# Designing an antibody Fv against an anti-sigma factor antagonist

A site built from helices and loops poses a mixed chemical problem. Hydrophobic side chains lie close to charged ones and to exposed backbone, and a binder must cover the greasy parts while compensating polar groups for the water it displaces. The target here, an anti-sigma factor antagonist from the Terrabacteria group, presented such a surface.

Target sequence: MEVIQSIVQNVNVVRLAGDLDGNTAPGVQAQIMTLTSPNVKMILDMSGVSFMSSAGLRMLLVMYRTIMSQSGKVVLVGLSEDIRDTMLMTGFLDFFTYLETLDDGLKTFSL

Starting Fv: VH: DVQLQESGPSLVKPSQTLSLTCSVTGDSKKKQALSWIRKFPGNRLEYMGYVTEDGETEYNPSLKSRISITRDTSKNQYYLDLNSVTTEDTATYYCANFELDYWGQGTLVTVSA VL: DIVLTQSPATLSVTPGNSVSLSCRASQSILRMLHWYQQKSHESPRLLIKYASALESGIPSRFRGRGRGTRFRLSINSVETEDFGMYFCQQGLVLPLTFGGGTKLEIK

All structures and outcomes were predicted by computation, and none was tested experimentally. Binder residues are marked HC (heavy chain) or LC (light chain) and numbered sequentially along each chain. Each variant was made from, and compared with, the best design up to that point, called the parent. The starting Fv could not be placed reliably on the target.

## HC A33L and LC L30T

With HC A33L and LC L30T, interaction with the target was predicted to be disfavoured. The first added bulk in CDR-H1, and the second made a CDR-L1 side chain smaller and more polar. Neither parent nor variant had a dependable pose, so contacts could not explain the loss. Both substitutions were dropped.

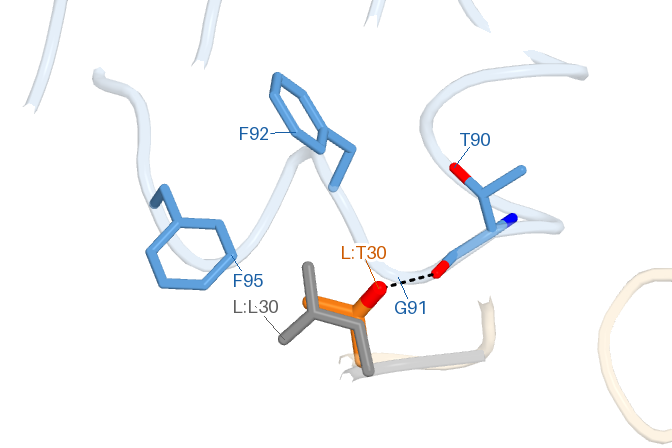
LC L30T is shown near target Thr90, Gly91, Phe92 and Phe95, with the old side chain gray, the new one orange and target residues blue. Only one of the repeated predictions is pictured each time, with dashes for its possible hydrogen bonds; the discussion ignores those that don't recur across predictions.

## HC K31R

The HC K31R variant was predicted to bind about as tightly as the parent. Exchanging an amine for a guanidinium group preserved the positive charge at this CDR-H1 position, and the binding geometry remained uncertain. Lysine was kept.

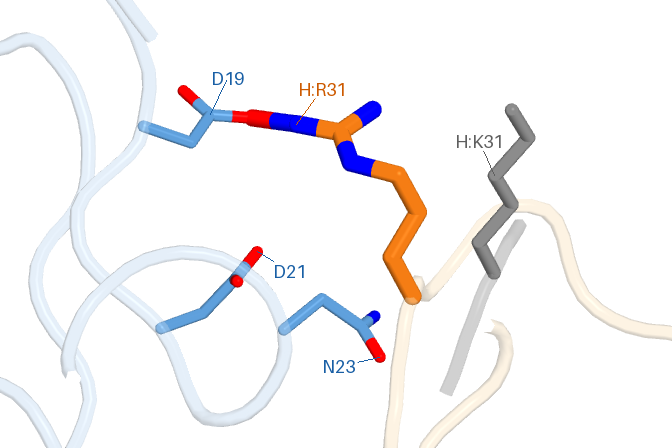
HC K31R is shown near target Asp19, Asp21 and Asn23.

## HC E99V

Against the parent, HC E99V gave weaker computed binding. Valine replaced a CDR-H3 carboxylate with a branched side chain unable to form hydrogen bonds. A polar group may have been useful here, but neither model was certain enough to identify a partner. The parent stood.

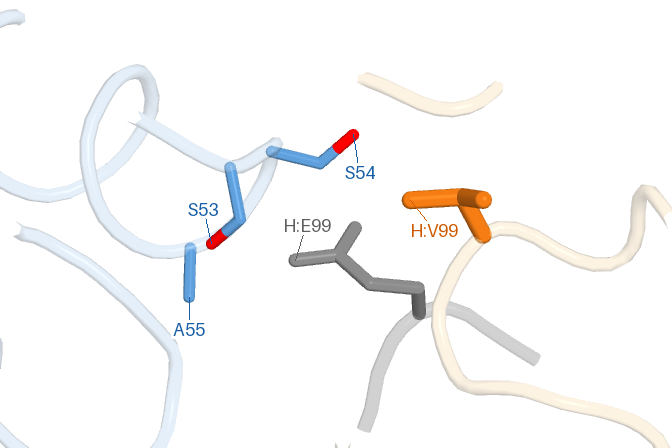
HC E99V is shown with target Ser53, Ser54 and Ala55.

## LC R31Y

In the modelled complex, LC R31Y bound more favourably than the parent. The Fv now had a well-defined pose, in which LC Tyr31 of CDR-L1 lay against target Met89, Thr90 and Gly91 and shared a backbone-to-backbone hydrogen bond with that threonine. A flat ring plausibly suited this uncharged stretch better than a flexible cation did. This variant became the parent.

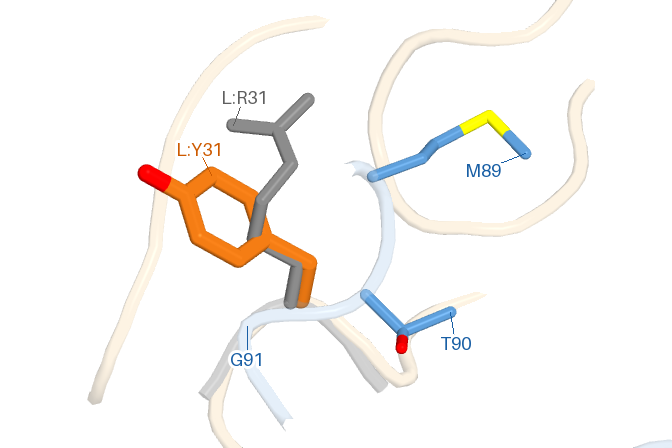
LC R31Y is shown with target Met89, Thr90 and Gly91.

## HC F98Y and LC L92N/L94P

With HC F98Y and LC L92N/L94P, expected affinity fell sharply. In the parent, HC Phe98 of CDR-H3 rested on target Gly22, Ala55 and Arg58. In CDR-L3, LC Leu92 met target Leu61 and Phe92, while LC Leu94 grazed target Arg58. The variant had no reliable pose and was discarded. A buried hydroxyl, an amide facing hydrophobic residues or a loop constrained by proline could each have contributed.

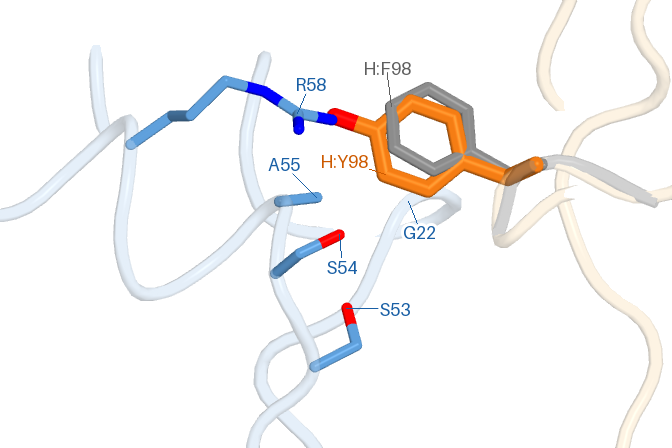
HC F98Y is overlaid on the parent's pose, with target Gly22, Ala55 and Arg58 among the residues drawn.

## HC E53H/D54Q

Given HC E53H/D54Q, the Fv was predicted to bind far worse. In CDR-H2, HC Glu53 had leaned on target Asn23 and hydrogen-bonded to it through its own backbone, while HC Asp54 only brushed the same residue. Without the two acids, the complex became uncertain. Such modest contacts did not readily explain so large a loss, and the parent was retained.

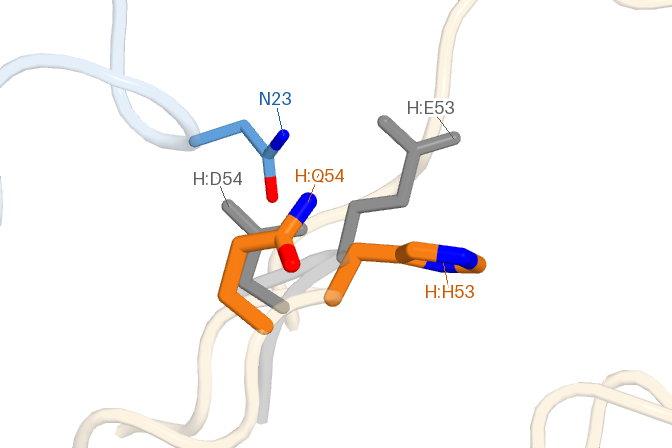
HC E53H/D54Q is shown beside target Asn23.

## LC Y50V/L94F/L96I

Under LC Y50V/L94F/L96I, the modelled interaction was strongly disfavoured. LC Tyr50 of CDR-L2 had covered target Met89 and Thr90, whereas LC Leu94 and Leu96 scarcely reached target Arg58. The variant could not be positioned with confidence and was dropped. Valine may have been too short to replace the ring, although the CDR-L3 substitutions could also have disturbed the fit.

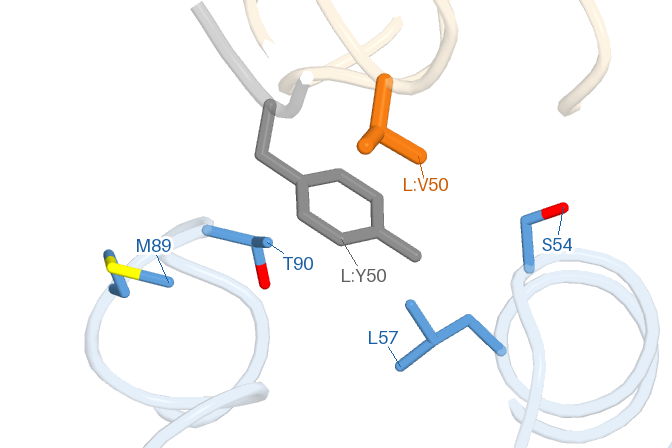
LC Y50V is shown with target Ser54, Leu57, Met89 and Thr90.

## HC E99D and LC G91A/L92I

The variant carrying HC E99D and LC G91A/L92I was predicted to bind more tightly than the parent. HC Asp99 kept the glutamate's hydrogen bonds to target Ser53 and Ser54, though it gave up packing against them and a bond to the latter's backbone. In CDR-L3, LC Ala91 preserved a main-chain hydrogen bond to target Arg58, and LC Ile92 still met target Leu61 and Phe92.

Elsewhere, HC Lys30 gained a salt bridge with target Asp19, and LC Tyr50 a hydrogen bond to the backbone of target Ser54. Less flexible residues may have held similar contacts at a lower entropic cost, but no substitution could be credited alone. All three were carried forward.

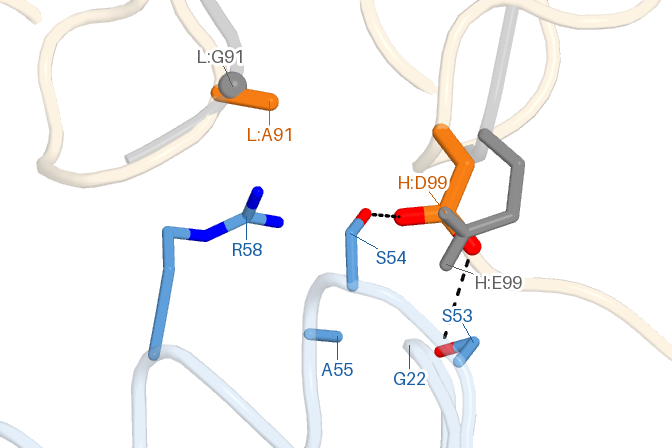
HC E99D and LC G91A are shown with target Gly22, Ser53, Ser54, Ala55 and Arg58.

## HC A33M/F98L and LC Y50E

Compared with the parent, HC A33M/F98L with LC Y50E gave much weaker predicted binding. HC Ala33 had lightly touched target Gly22 and Asn23, HC Phe98 had met target Gly22 and Ala55, and LC Tyr50 had spanned target Ser54, Leu57, Met89 and Thr90. No trustworthy pose remained. A charge on that partly hydrophobic patch, or crowding by methionine, may have been costly. The set was rejected.

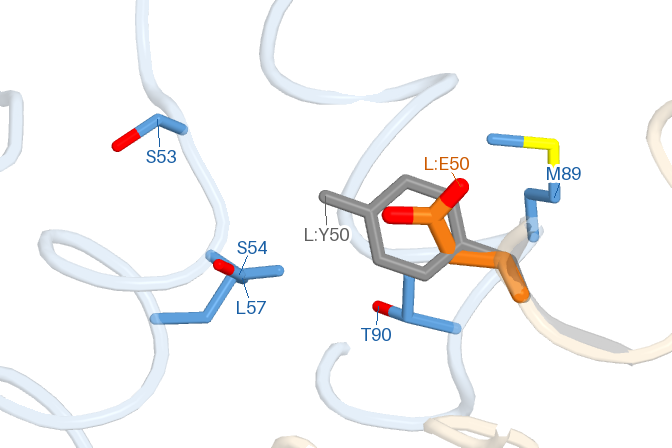
LC Y50E is overlaid on the parent's pose near target Ser53, Ser54, Leu57, Met89 and Thr90.

## HC F98L and LC V93E

In the computed complex, HC F98L with LC V93E bound more favourably than the parent. HC Leu98 stayed against target Gly22 but no longer packed against target Ala55. In CDR-L3, LC Val93 had skimmed target Arg58 and Arg65, and glutamate skimmed only the former. HC Glu53 also lost its backbone hydrogen bond to target Asn23.

These contacts did not explain the gain, although an acid near arginines may have added electrostatic attraction. Both substitutions were kept. Since leucine was tolerated here, it was unlikely to be the sole cause of the preceding loss.

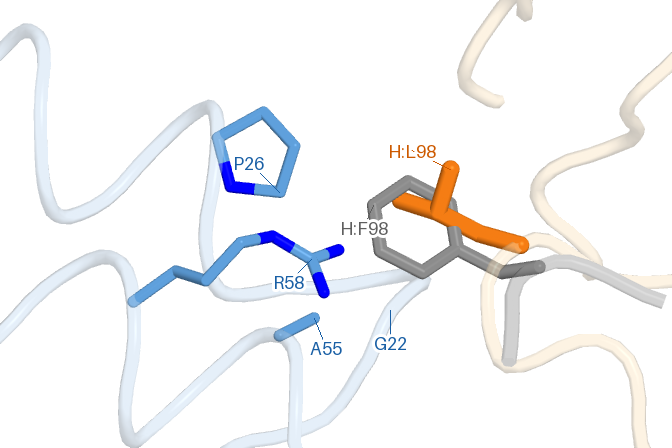
HC F98L is shown with target Gly22, Pro26, Ala55 and Arg58.

## HC E56I

With HC E56I, predicted affinity increased. The CDR-H2 glutamate had made no lasting contact with the target, whereas isoleucine settled against target Pro26. Proline's ring offers a small hydrocarbon surface, and covering it with an aliphatic side chain probably supplied the benefit. This variant became the parent.

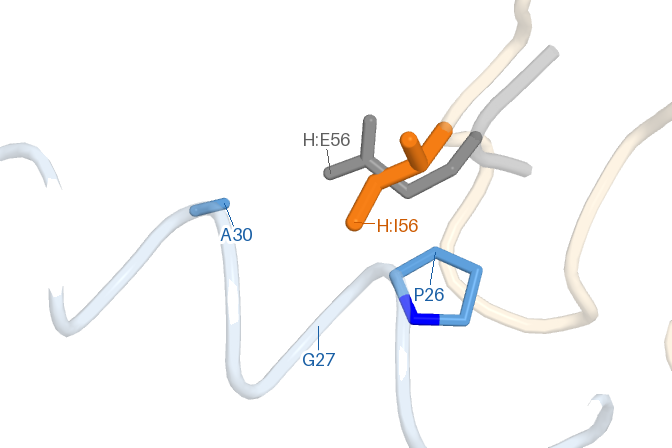
HC E56I is shown with target Pro26, Gly27 and Ala30.

## HC Y50V

Given HC Y50V, the Fv was expected to bind far worse. HC Tyr50, in CDR-H2, had also pressed against target Pro26, and valine made no persistent contact. HC Thr52 and Glu53 gained contacts with target Asn23, but hydrogen bonds from HC Ala33 to that asparagine and from HC Asp99 to target Gly22 disappeared. The ring thus seemed both to cover the proline and to keep neighbouring contacts aligned. Tyrosine stayed.

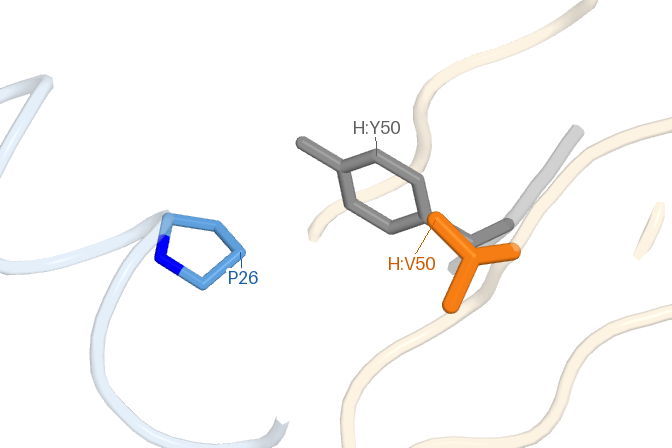
HC Y50V is shown beside target Pro26.

## LC I92Y/E93Q/L94R

Under LC I92Y/E93Q/L94R, interaction was predicted to be strongly disfavoured. LC Tyr92 retained contact with target Leu61 and added packing and a hydrogen bond to target Arg65. However, LC Glu93 formed a salt bridge with that arginine in the current parent, and neutral glutamine lost it. LC Leu94 had lain along target Arg58, whereas arginine only grazed target Gln29, Arg58 and Val62. A more positive loop probably suited the target's arginines poorly. The variant was discarded.

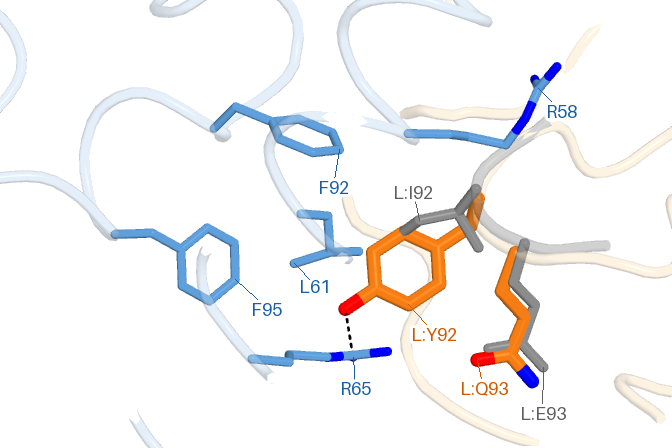
LC I92Y/E93Q is shown with target Arg58, Leu61, Arg65, Phe92 and Phe95.

## HC T52E

Relative to the parent, HC T52E gave weaker modelled binding. Both side chains at this CDR-H2 position contacted target Pro26, and HC Leu98 even gained contact with target Ala55, so the contacts left the decline unexplained. Partly desolvating a carboxylate beside proline was one possible cost. Threonine was retained.

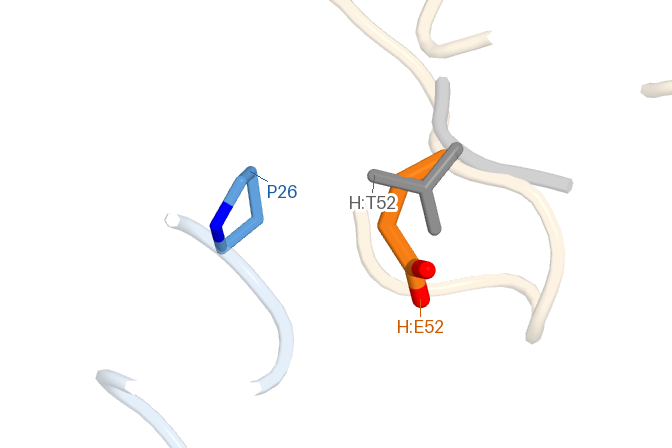
HC T52E is shown beside target Pro26.

## HC D99S and LC L30Y/Y31I

In the models, HC D99S with LC L30Y/Y31I bound far less favourably than the parent. HC Asp99 had hydrogen-bonded to target Ser53 and Ser54 and to the backbone of target Gly22 and Ala55. LC Leu30 had rested on target Phe92 and Phe95, and LC Tyr31 on target Met89 through Gly91. With these regions altered together, the pose became unreliable and the damage could not be apportioned. None of the substitutions was kept.

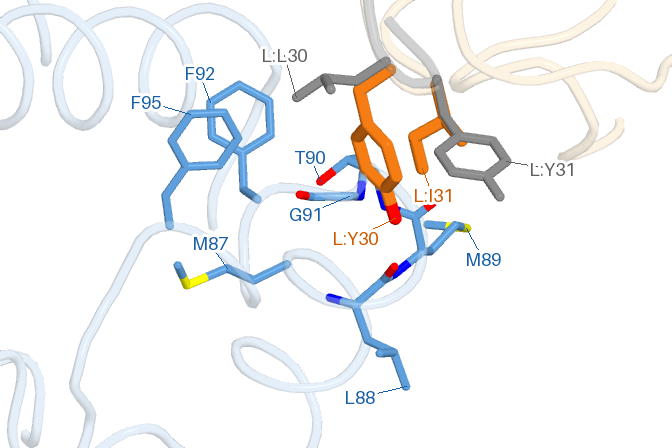
LC L30Y/Y31I is overlaid on the parent's pose near target Met87 through Phe92 and Phe95.

## HC I56K/L98F and LC A91D

With HC I56K/L98F and LC A91D, computed affinity dropped steeply. Locally, each new residue added contacts. HC Lys56 reached target Gly27 as well as Pro26, and HC Phe98 regained target Ala55. LC Asp91 kept the main-chain bond to target Arg58, added a salt bridge to it and hydrogen-bonded to target Ser54.

Meanwhile, HC Asp99 lost its bonds to target Gly22, Ser53 and Ala55. The new carboxylate may have competed with the existing one, though its effect was not isolated. The parent stood, illustrating that new contacts must be weighed against those lost elsewhere.

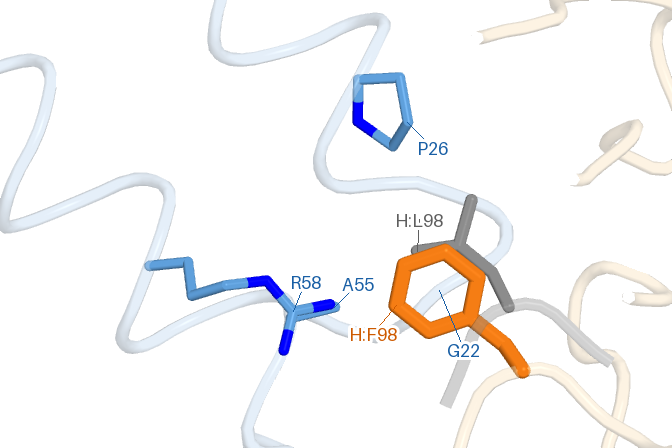
HC L98F is shown with target Gly22, Pro26, Ala55 and Arg58.

## LC I92D

Given LC I92D, the Fv was predicted to bind much worse. Aspartate traded packing against target Leu61 for a salt bridge with target Arg65. In neighbouring CDR-L1, LC Tyr31 lost its backbone bond to target Thr90, and LC Met32 lost contact with target Ser54 and Thr90. The ion pair apparently could not replace a hydrophobic contact that helped seat the light chain. Isoleucine stayed.

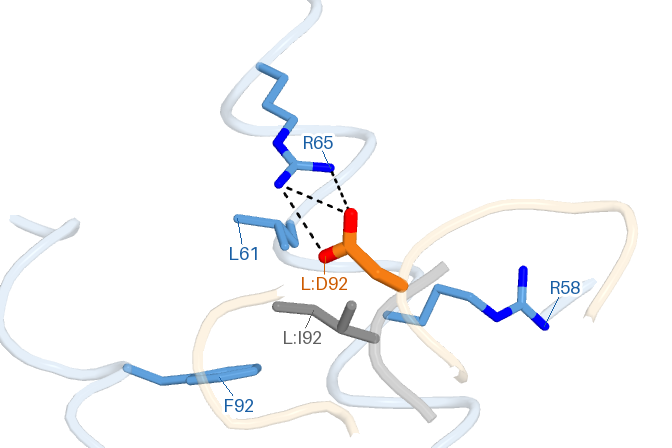
LC I92D is shown with target Arg58, Leu61, Arg65 and Phe92.

## HC Y50V/D99A and LC M32V

Under HC Y50V/D99A with LC M32V, the computed interaction was heavily disfavoured. The substitutions removed the ring on target Pro26 and the carboxylate at target Ser53 and Ser54, and shortened a side chain that had touched target Ser54, Leu57, Thr90 and Phe92. The variant lacked a dependable pose and was dropped. HC Y50V had been very damaging alone, so the cost of the other two remained unknown.

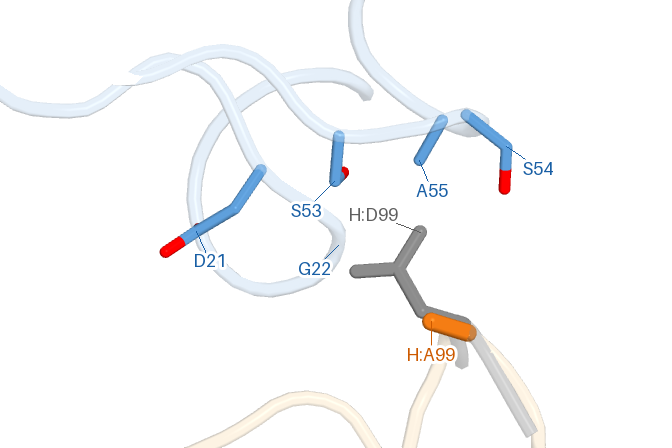
HC D99A is overlaid on the parent's pose near target Asp21, Gly22, Ser53, Ser54 and Ala55.

## The final design and what the target wants

The best design carried HC E56I/F98L/E99D and LC R31Y/G91A/L92I/V93E. It was predicted to bind far better than the starting Fv, through a confidently modelled interface.

Final Fv: VH: DVQLQESGPSLVKPSQTLSLTCSVTGDSKKKQALSWIRKFPGNRLEYMGYVTEDGITEYNPSLKSRISITRDTSKNQYYLDLNSVTTEDTATYYCANLDLDYWGQGTLVTVSA VL: DIVLTQSPATLSVTPGNSVSLSCRASQSILYMLHWYQQKSHESPRLLIKYASALESGIPSRFRGRGRGTRFRLSINSVETEDFGMYFCQQAIELPLTFGGGTKLEIK

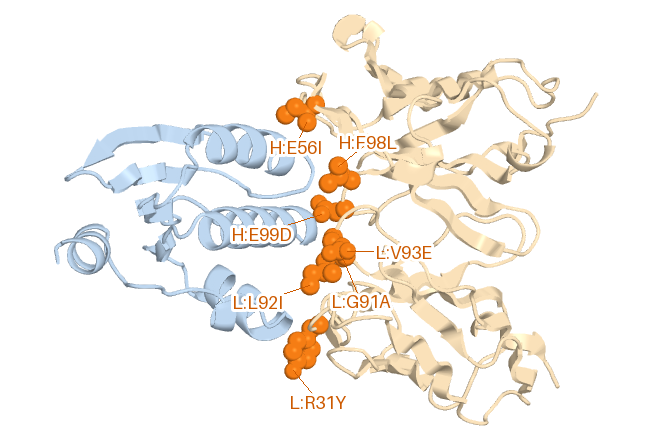
The whole final complex is shown with the target pale blue, the binder pale orange and side chains that differ from the start as orange spheres.

On the light chain, the predictions favoured aromatic and aliphatic side chains over the target's hydrophobic patch. LC Tyr31 and Tyr50 covered target Met89 and Thr90, LC Leu30 and Met32 met target Phe92, and LC Ile92 met target Leu61. Single substitutions supported LC Tyr31 and Ile92 most directly. Nearby, the preferred design offered an acid, LC Glu93, to target Arg65, and met target Arg58 with the backbone of a small LC Ala91 and the side chains of LC Leu94 and Leu96.

On the heavy chain, the predictions favoured uncharged cover for target Pro26, from aromatic HC Tyr50, small HC Thr52 and aliphatic HC Ile56. HC Leu98 lay on target Gly22, and the backbone of HC Ala33 bonded to target Asn23. A short acid, HC Asp99, served as the polar anchor among the hydroxyls and backbone amides around target Ser53 and Ser54.

The predictions argued against shrinking HC Tyr50 to valine or placing an acid at HC position 52 or LC position 92. Less directly, combined substitutions warned against removing the light-chain tyrosines at the interface or HC Asp99, adding an acid at LC position 91, or making CDR-L3 more positive. A new salt bridge brought no predicted gain when established packing or hydrogen bonds were lost with it.